# Mutating a minibinder against a Tissierellia DUF2922 family protein

Target sequence: MNKTKLELEFKDEAGKKFILSLDEPRDDLTEIEVKAAMDNILAQNAFFTNGGNIVATAGARVITTTIKELKI

Starting 74-residue minibinder: SEEMLREVERIVLNLLKQVQVPKDKNGKVSVDIMDRAAETLFSAVQLKFPKASGKELEEMRERTKEVVRAYYNQ

Structure prediction before any mutation:
Amino acid sequence: MNKTKLELEFKDEAGKKFILSLDEPRDDLTEIEVKAAMDNILAQNAFFTNGGNIVATAGARVITTTIKELKI
Amino acid sequence: SEEMLREVERIVLNLLKQVQVPKDKNGKVSVDIMDRAAETLFSAVQLKFPKASGKELEEMRERTKEVVRAYYNQ
Repeated sequence: MNKTKLELEFKDEAGKKFILSLDEPRDDLTEIEVKAAMDNILAQNAFFTNGGNIVATAGARVITTTIKELKI
Repeated sequence: SEEMLREVERIVLNLLKQVQVPKDKNGKVSVDIMDRAAETLFSAVQLKFPKASGKELEEMRERTKEVVRAYYNQ
């Protein structure tokens, strides 16, 4: 069984990472769509972290986890 | 569809657990912050759904706002 997760990574004012995770993203996502969503998150500026406001994008990734159940 | 909107609610609630918003001295969240958070989370919701029609997008946006307001108002 495969599970996917989209991580949207930002930097806060203190330079610390903030990661917003989304389970099971669309499999047809483009980098343009992901960038646009992250830019809107910065523009709305509704969230903060222990290190202050979120001020920059730092990366995005799709993580795939493969689970093989063993018969026991 | 109602099934789509239930999934939107589930996604929004999961995202809300990951974020913090400004609160006033009484622990309340302003409507402005709720609406900004909803717009932010709506952008993320769209990353899980196939490209929706304009009407479906509007329905998702409204459900997102409803869930965010319910979350911070109790």

The binder's first helix lies against target strand residues Leu20 to Leu22, and the following loop meets target Phe47 and Phe48. Its second helix runs past target helix residues Gln44, Ile41 and Ala37 toward the loop holding Arg26.

All structures and outcomes here come from computation, not from an assay. Each design is compared with its parent, the best design so far.

## Leu15Val and Ala37Phe

The Leu15Val, Ala37Phe variant is predicted to lose much affinity. The shorter valine scarcely reaches target Leu20 and Leu22, which leucine covers, while the new phenylalanine adds target Ala46. Lost hydrophobic packing may be responsible, though neither mutation is tested alone.

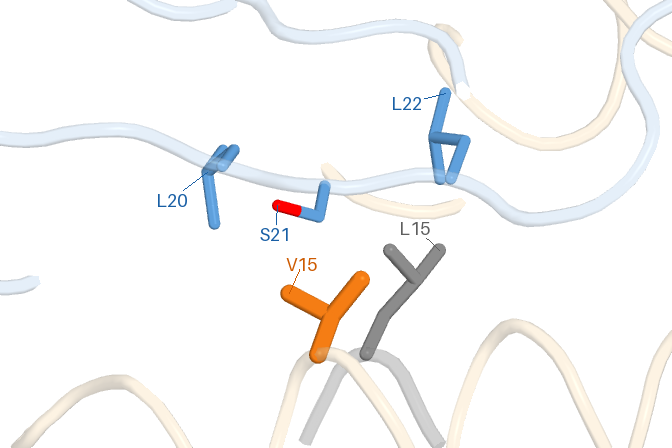
Leu15Val (old side chain gray, new orange) beside target Leu20, Ser21 and Leu22 (blue). Only one of the repeated predictions is pictured each time, with dashes for its possible hydrogen bonds; the discussion ignores those that don't recur across predictions.

## Leu47Trp and Lys48Asp

The computed verdict on Leu47Trp with Lys48Asp is sharply reduced binding. Tryptophan takes leucine's place among target Leu6, Leu22, Leu29 and Ala37. Aspartate gives up lysine's contact with target Leu22 and its hydrogen bonds to the Asp23 and Glu24 backbone, and may be repelled by these acidic residues.

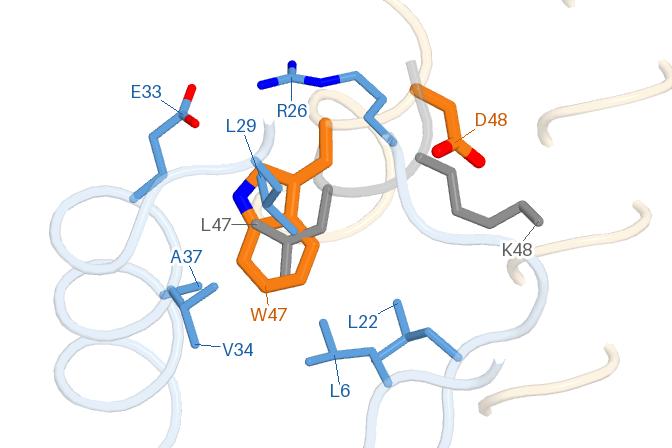
Leu47Trp and Lys48Asp with target Leu6, Leu22, Arg26 and Leu29.

## Val19Asp and Glu39Val

Applied to the parent, Val19Asp with Glu39Val strongly disfavors predicted binding. Aspartate puts a charge against target Phe18 and Phe47, and the binder's first helix loses contact with target Leu20. The new valine still meets target Gln44, so the cost may lie in stripping water from the aspartate.

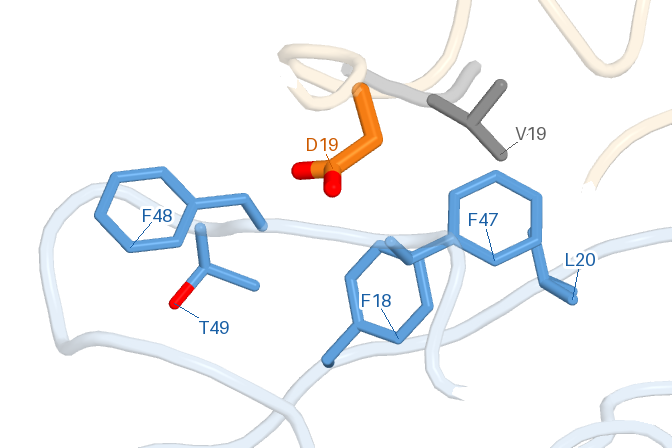
Val19Asp with target Phe18, Leu20 and Phe47.

## Leu41Lys

The Leu41Lys variant is expected to roughly keep the parent's affinity. Leucine rests against target Phe47, whereas lysine finds no lasting partner, so this contact appears dispensable.

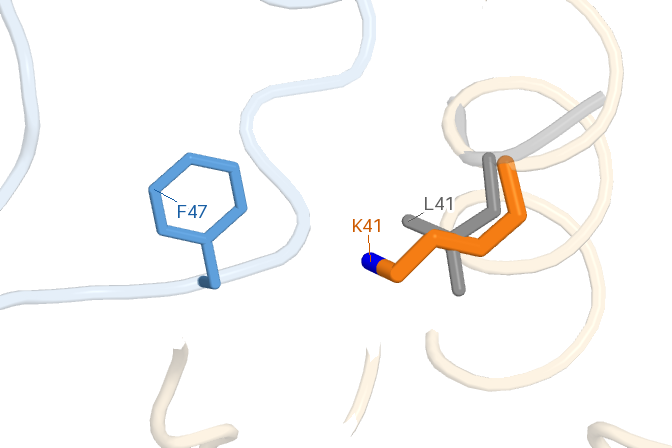
Leu41Lys with target Phe47.

## Pro22Ile and Leu47Val

The modelled verdict on Pro22Ile with Leu47Val is greatly reduced binding. Isoleucine trades proline's contact with target Phe48 for packing and a backbone hydrogen bond with Ala46. Valine no longer reaches target Leu6 or Ala37, probably leaving that hydrophobic pocket underfilled.

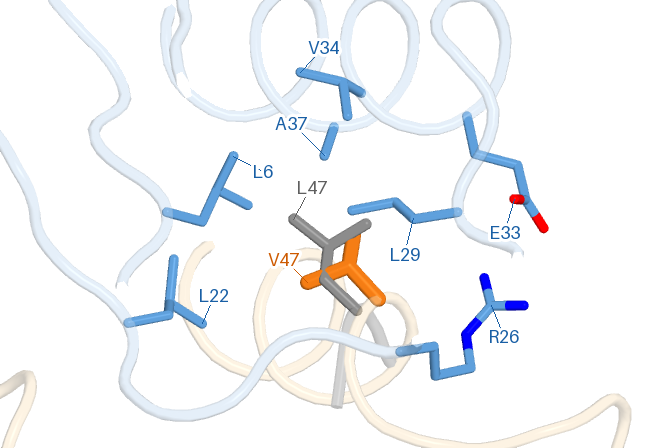
Leu47Val with target Leu6, Leu22, Leu29 and Ala37.

## Leu15Gln and Ala37Phe

Together, Leu15Gln and Ala37Phe disfavor predicted binding. Glutamine exchanges leucine's hydrophobic contacts for a hydrogen bond to the target's Ser21 backbone, while binder Gln18 loses its own bond there. Both position 15 designs include Ala37Phe, which could share the blame.

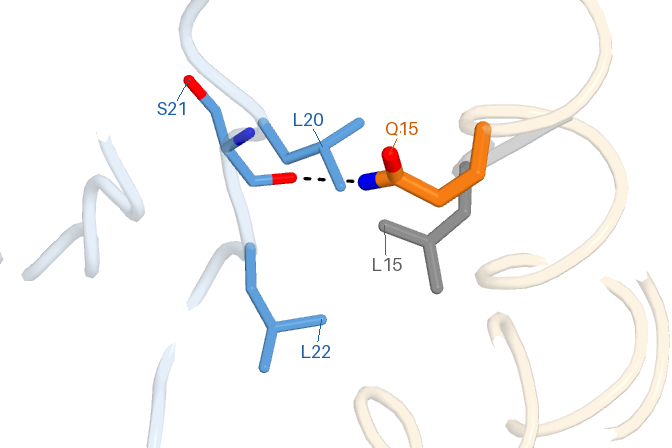
Leu15Gln with target Leu20, Ser21 and Leu22.

## Val19Lys and Leu47Tyr

The Val19Lys, Leu47Tyr variant is predicted to keep about the same affinity. Lysine lies along target Phe18 and Phe47 and hydrogen bonds to the Ile19 backbone. Tyrosine leaves target Leu22 but bonds to the Glu33 backbone. These gains may offset packing lost by binder Leu15 and Gln18.

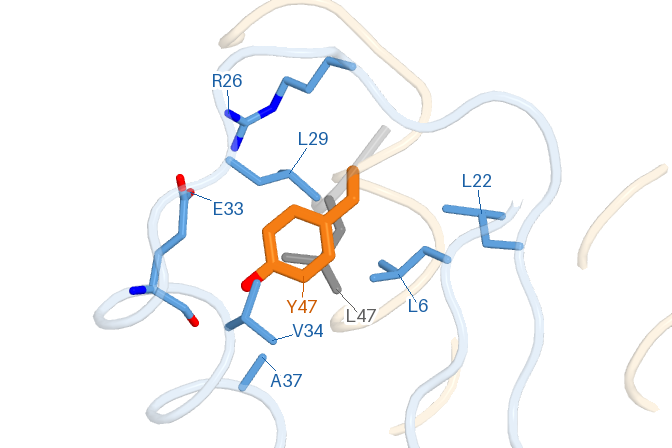
Leu47Tyr with target Leu6, Leu29, Glu33 and Val34.

## Lys48Val and Phe49Asp

The computed verdict on Lys48Val with Phe49Asp is improved binding, making this the new parent. Valine keeps the contact with target Leu22 without lysine's hydrogen bonds, and may suit that nonpolar neighbor better. Binder position 49 retains its backbone bond to target Arg26, which binder Lys51 now touches despite their like charges.

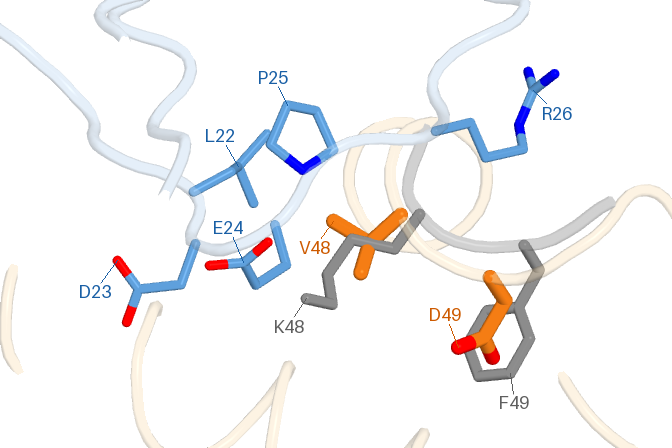
Lys48Val and Phe49Asp with target Leu22 through Arg26.

## Arg36Ser and Leu47Trp

Applied to this parent, Arg36Ser with Leu47Trp disfavors modelled binding. Serine loses arginine's packing and hydrogen bond with target Gln44. Tryptophan occupies leucine's pocket and bonds to the target's Glu33 backbone, but binder Leu15 and Ala44 lose target Leu22. Either mutation could be responsible.

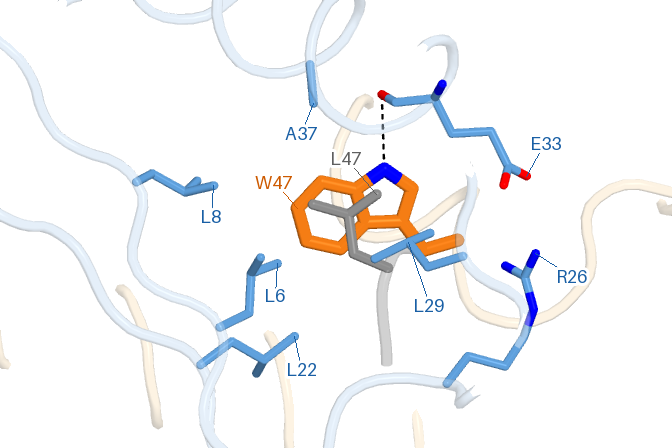
Leu47Trp with target Leu6, Leu22, Leu29 and Glu33.

## Gln20Lys and Val21Ile

The Gln20Lys, Val21Ile variant is expected to bind much like the parent. These loop positions keep their contacts with target Phe48 and Phe47, respectively. Lysine's added hydrogen bond to target Asn50 brings no evident benefit.

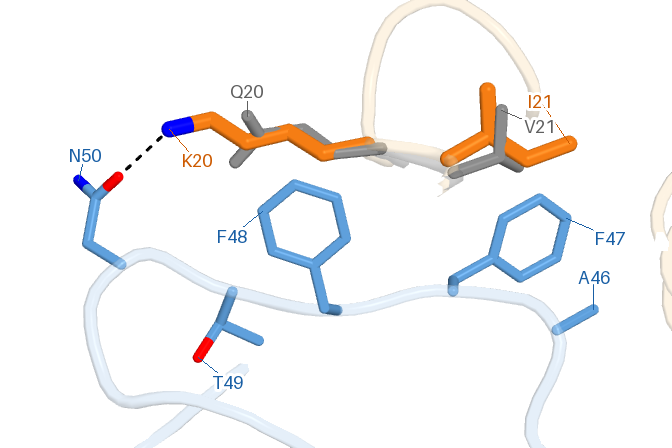
Gln20Lys and Val21Ile with target Phe47, Phe48 and Asn50.

## Asp49Met

The predicted verdict on Asp49Met is improved binding, and methionine is carried forward. Both residues bond to target Arg26 through their backbone, so the contacts do not explain the gain.

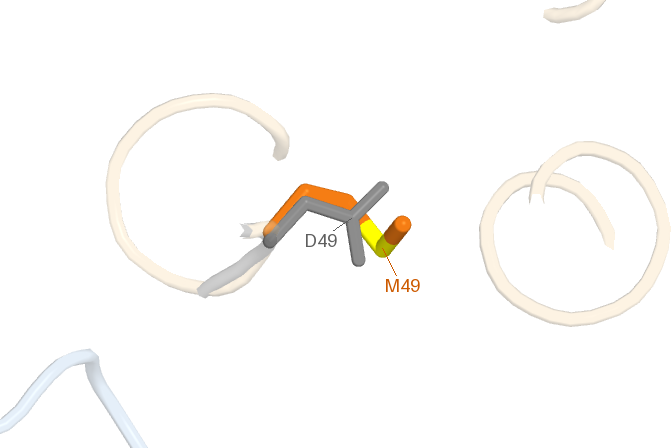
Asp49Met, with no target residue near enough to draw.

## Gln20Glu

Applied to the new parent, Gln20Glu is computed to be binding-neutral. Packing and backbone pairing with target Phe48 persist, and the added charge seems to matter little.

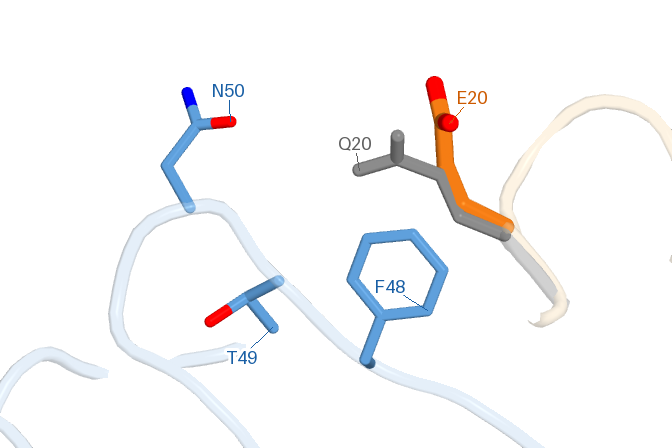
Gln20Glu with target Phe48, Thr49 and Asn50.

## Asn14Ser and Thr40Ala

The Asn14Ser, Thr40Ala variant is predicted to gain affinity and becomes the parent. Asparagine only grazes target Asp23, and serine has no stable partner. Alanine keeps threonine's contacts with target Ile41, Gln44 and Phe47. Removing a hydroxyl from this largely nonpolar patch may help, though the credit belongs to the pair.

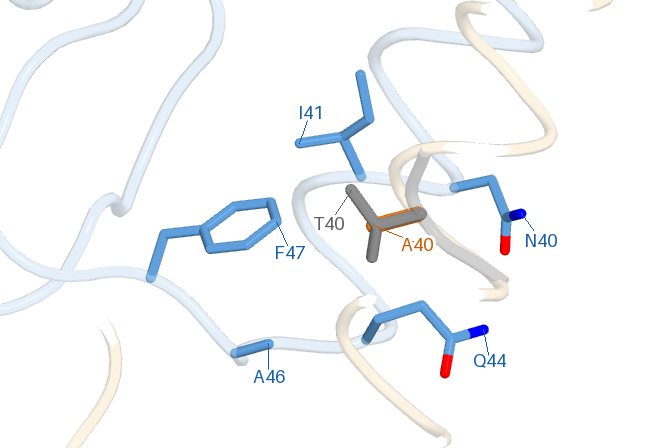
Thr40Ala with target Ile41, Gln44 and Phe47.

## Gln46Ile and Leu47Lys

The modelled verdict on Gln46Ile with Leu47Lys is reduced binding. Isoleucine preserves the backbone bond to target Arg26. Lysine loses target Leu6 and Leu22 and brings positive charge near that arginine, probably a poor exchange for leucine's packing.

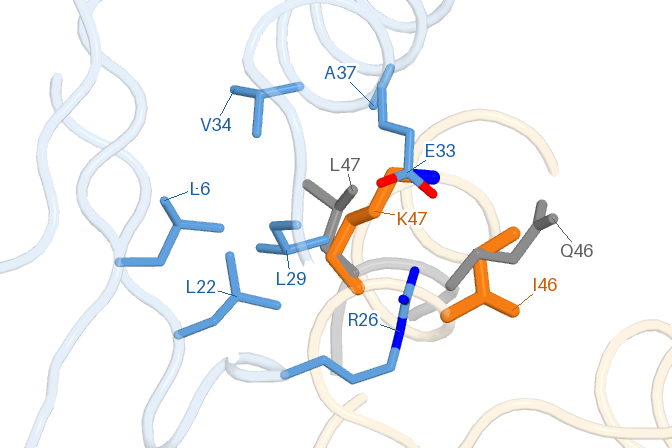
Gln46Ile and Leu47Lys with target Leu6, Leu22 and Arg26.

## Ala44Trp and Leu47Phe

Together, Ala44Trp and Leu47Phe strongly disfavor predicted binding. Tryptophan extends beyond target Leu22 to Leu8, Leu20 and Ile41, and phenylalanine adds target Val34. However, binder Leu15 loses target Leu20, and binder Met49 loses its bond to target Arg26. The combined bulk may displace neighboring parts of the interface.

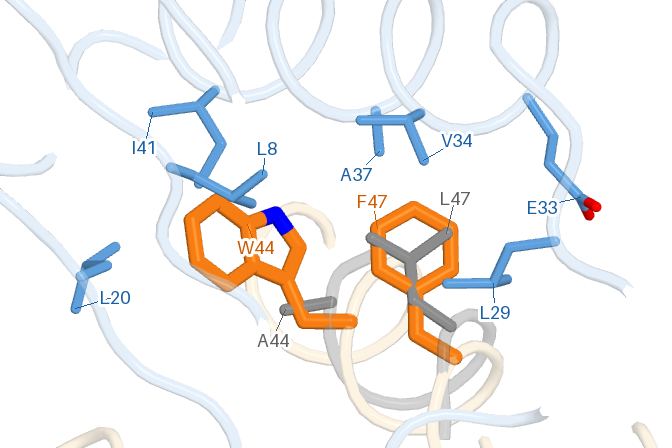
Ala44Trp and Leu47Phe with target Leu8, Leu20, Val34 and Ile41.

## Gln20Trp and Ala40Trp

The Gln20Trp, Ala40Trp variant is expected to roughly match the parent's affinity. The tryptophans add target Thr49 and Leu20, respectively, while binder Leu15, Gln18 and Val21 each give up some packing. Gains and losses plausibly cancel.

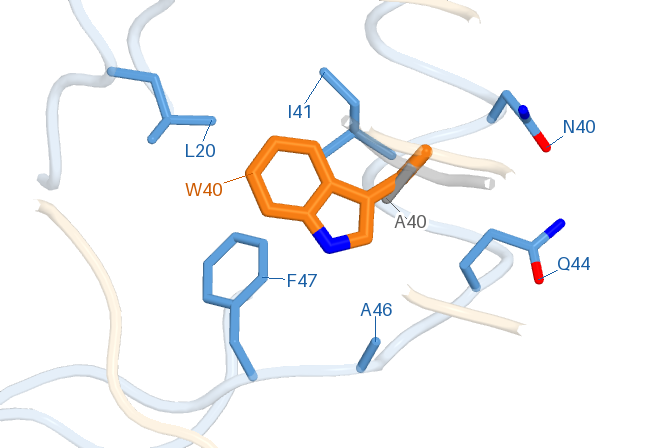
Ala40Trp with target Leu20, Ile41, Gln44 and Phe47.

## Gln20Lys

The computed verdict on Gln20Lys alone is essentially unchanged binding. Lysine again adds a hydrogen bond to target Asn50 and keeps the backbone pairing with Phe48, suggesting that this position works mainly through its backbone.

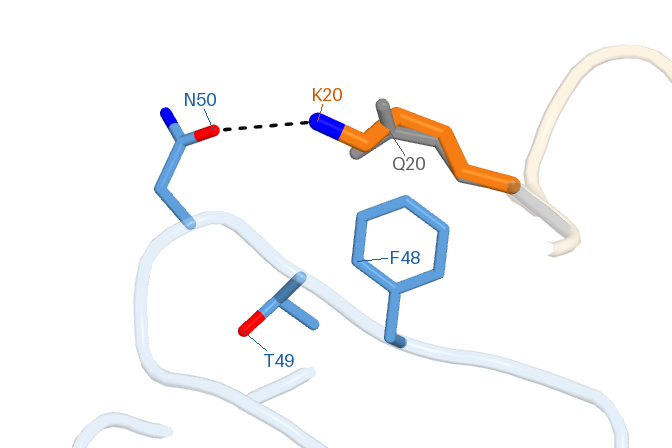
Gln20Lys with target Phe48, Thr49 and Asn50.

## Ala40Asn and Pro50Tyr

Applied to the parent, Ala40Asn with Pro50Tyr strongly disfavors modelled binding. Asparagine keeps alanine's neighbors, and tyrosine, like proline, only brushes target Arg26, so the contacts explain little. A polar amide against target Ile41 and Phe47 may be costly, as may losing proline's restraint on the binder loop.

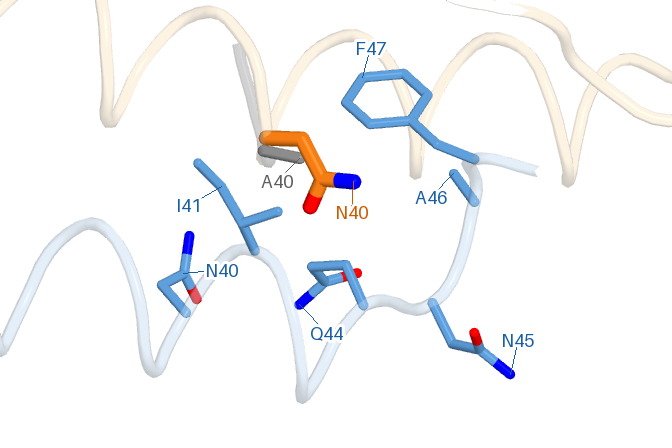
Ala40Asn with target Ile41, Gln44 and Phe47.

## The final design

The best design comes from the Asn14Ser, Thr40Ala step and also carries Lys48Val and Phe49Met relative to the start. It is predicted to bind far better than the starting design, with a confidently modelled interface.

Final sequence: SEEMLREVERIVLSLLKQVQVPKDKNGKVSVDIMDRAAEALFSAVQLVMPKASGKELEEMRERTKEVVRAYYNQ

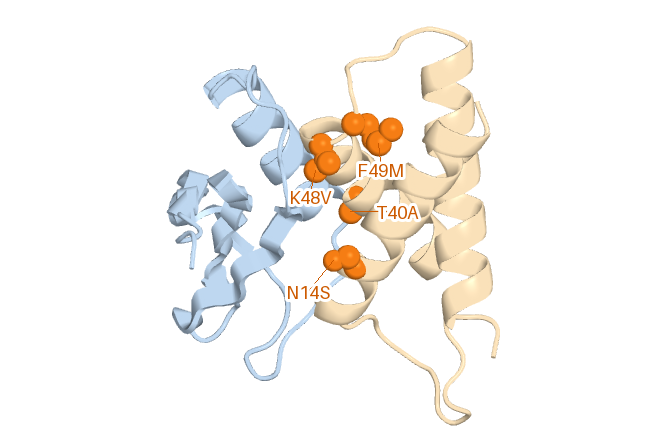
The final complex, with the target pale blue, the binder pale orange and side chains that differ from the start as orange spheres.

## What this target wants from a binder

The predictions favor a mostly nonpolar face of modestly sized side chains. Binder Leu47 fills the pocket formed by target Leu6, Leu22, Leu29 and Ala37, while binder Leu15, Ala44 and Val48 cover the target's Leu20 and Leu22 patch. Binder Val19 and Ala40 meet target Phe47, and position 40 appears to prefer alanine to small polar residues, although tryptophan is tolerated.

Backbone hydrogen bonds to target Phe48 and Arg26 hold the two ends. There, binder position 20 accepts varied side chains, while position 49 favors methionine over aspartate.

The predictions argue against shortening binder Leu15 or making it polar, aspartate at 19 or 48, valine, lysine or tryptophan at 47, and large aromatics at 44 and 47 together. These warnings all come from paired mutations, so none is established alone.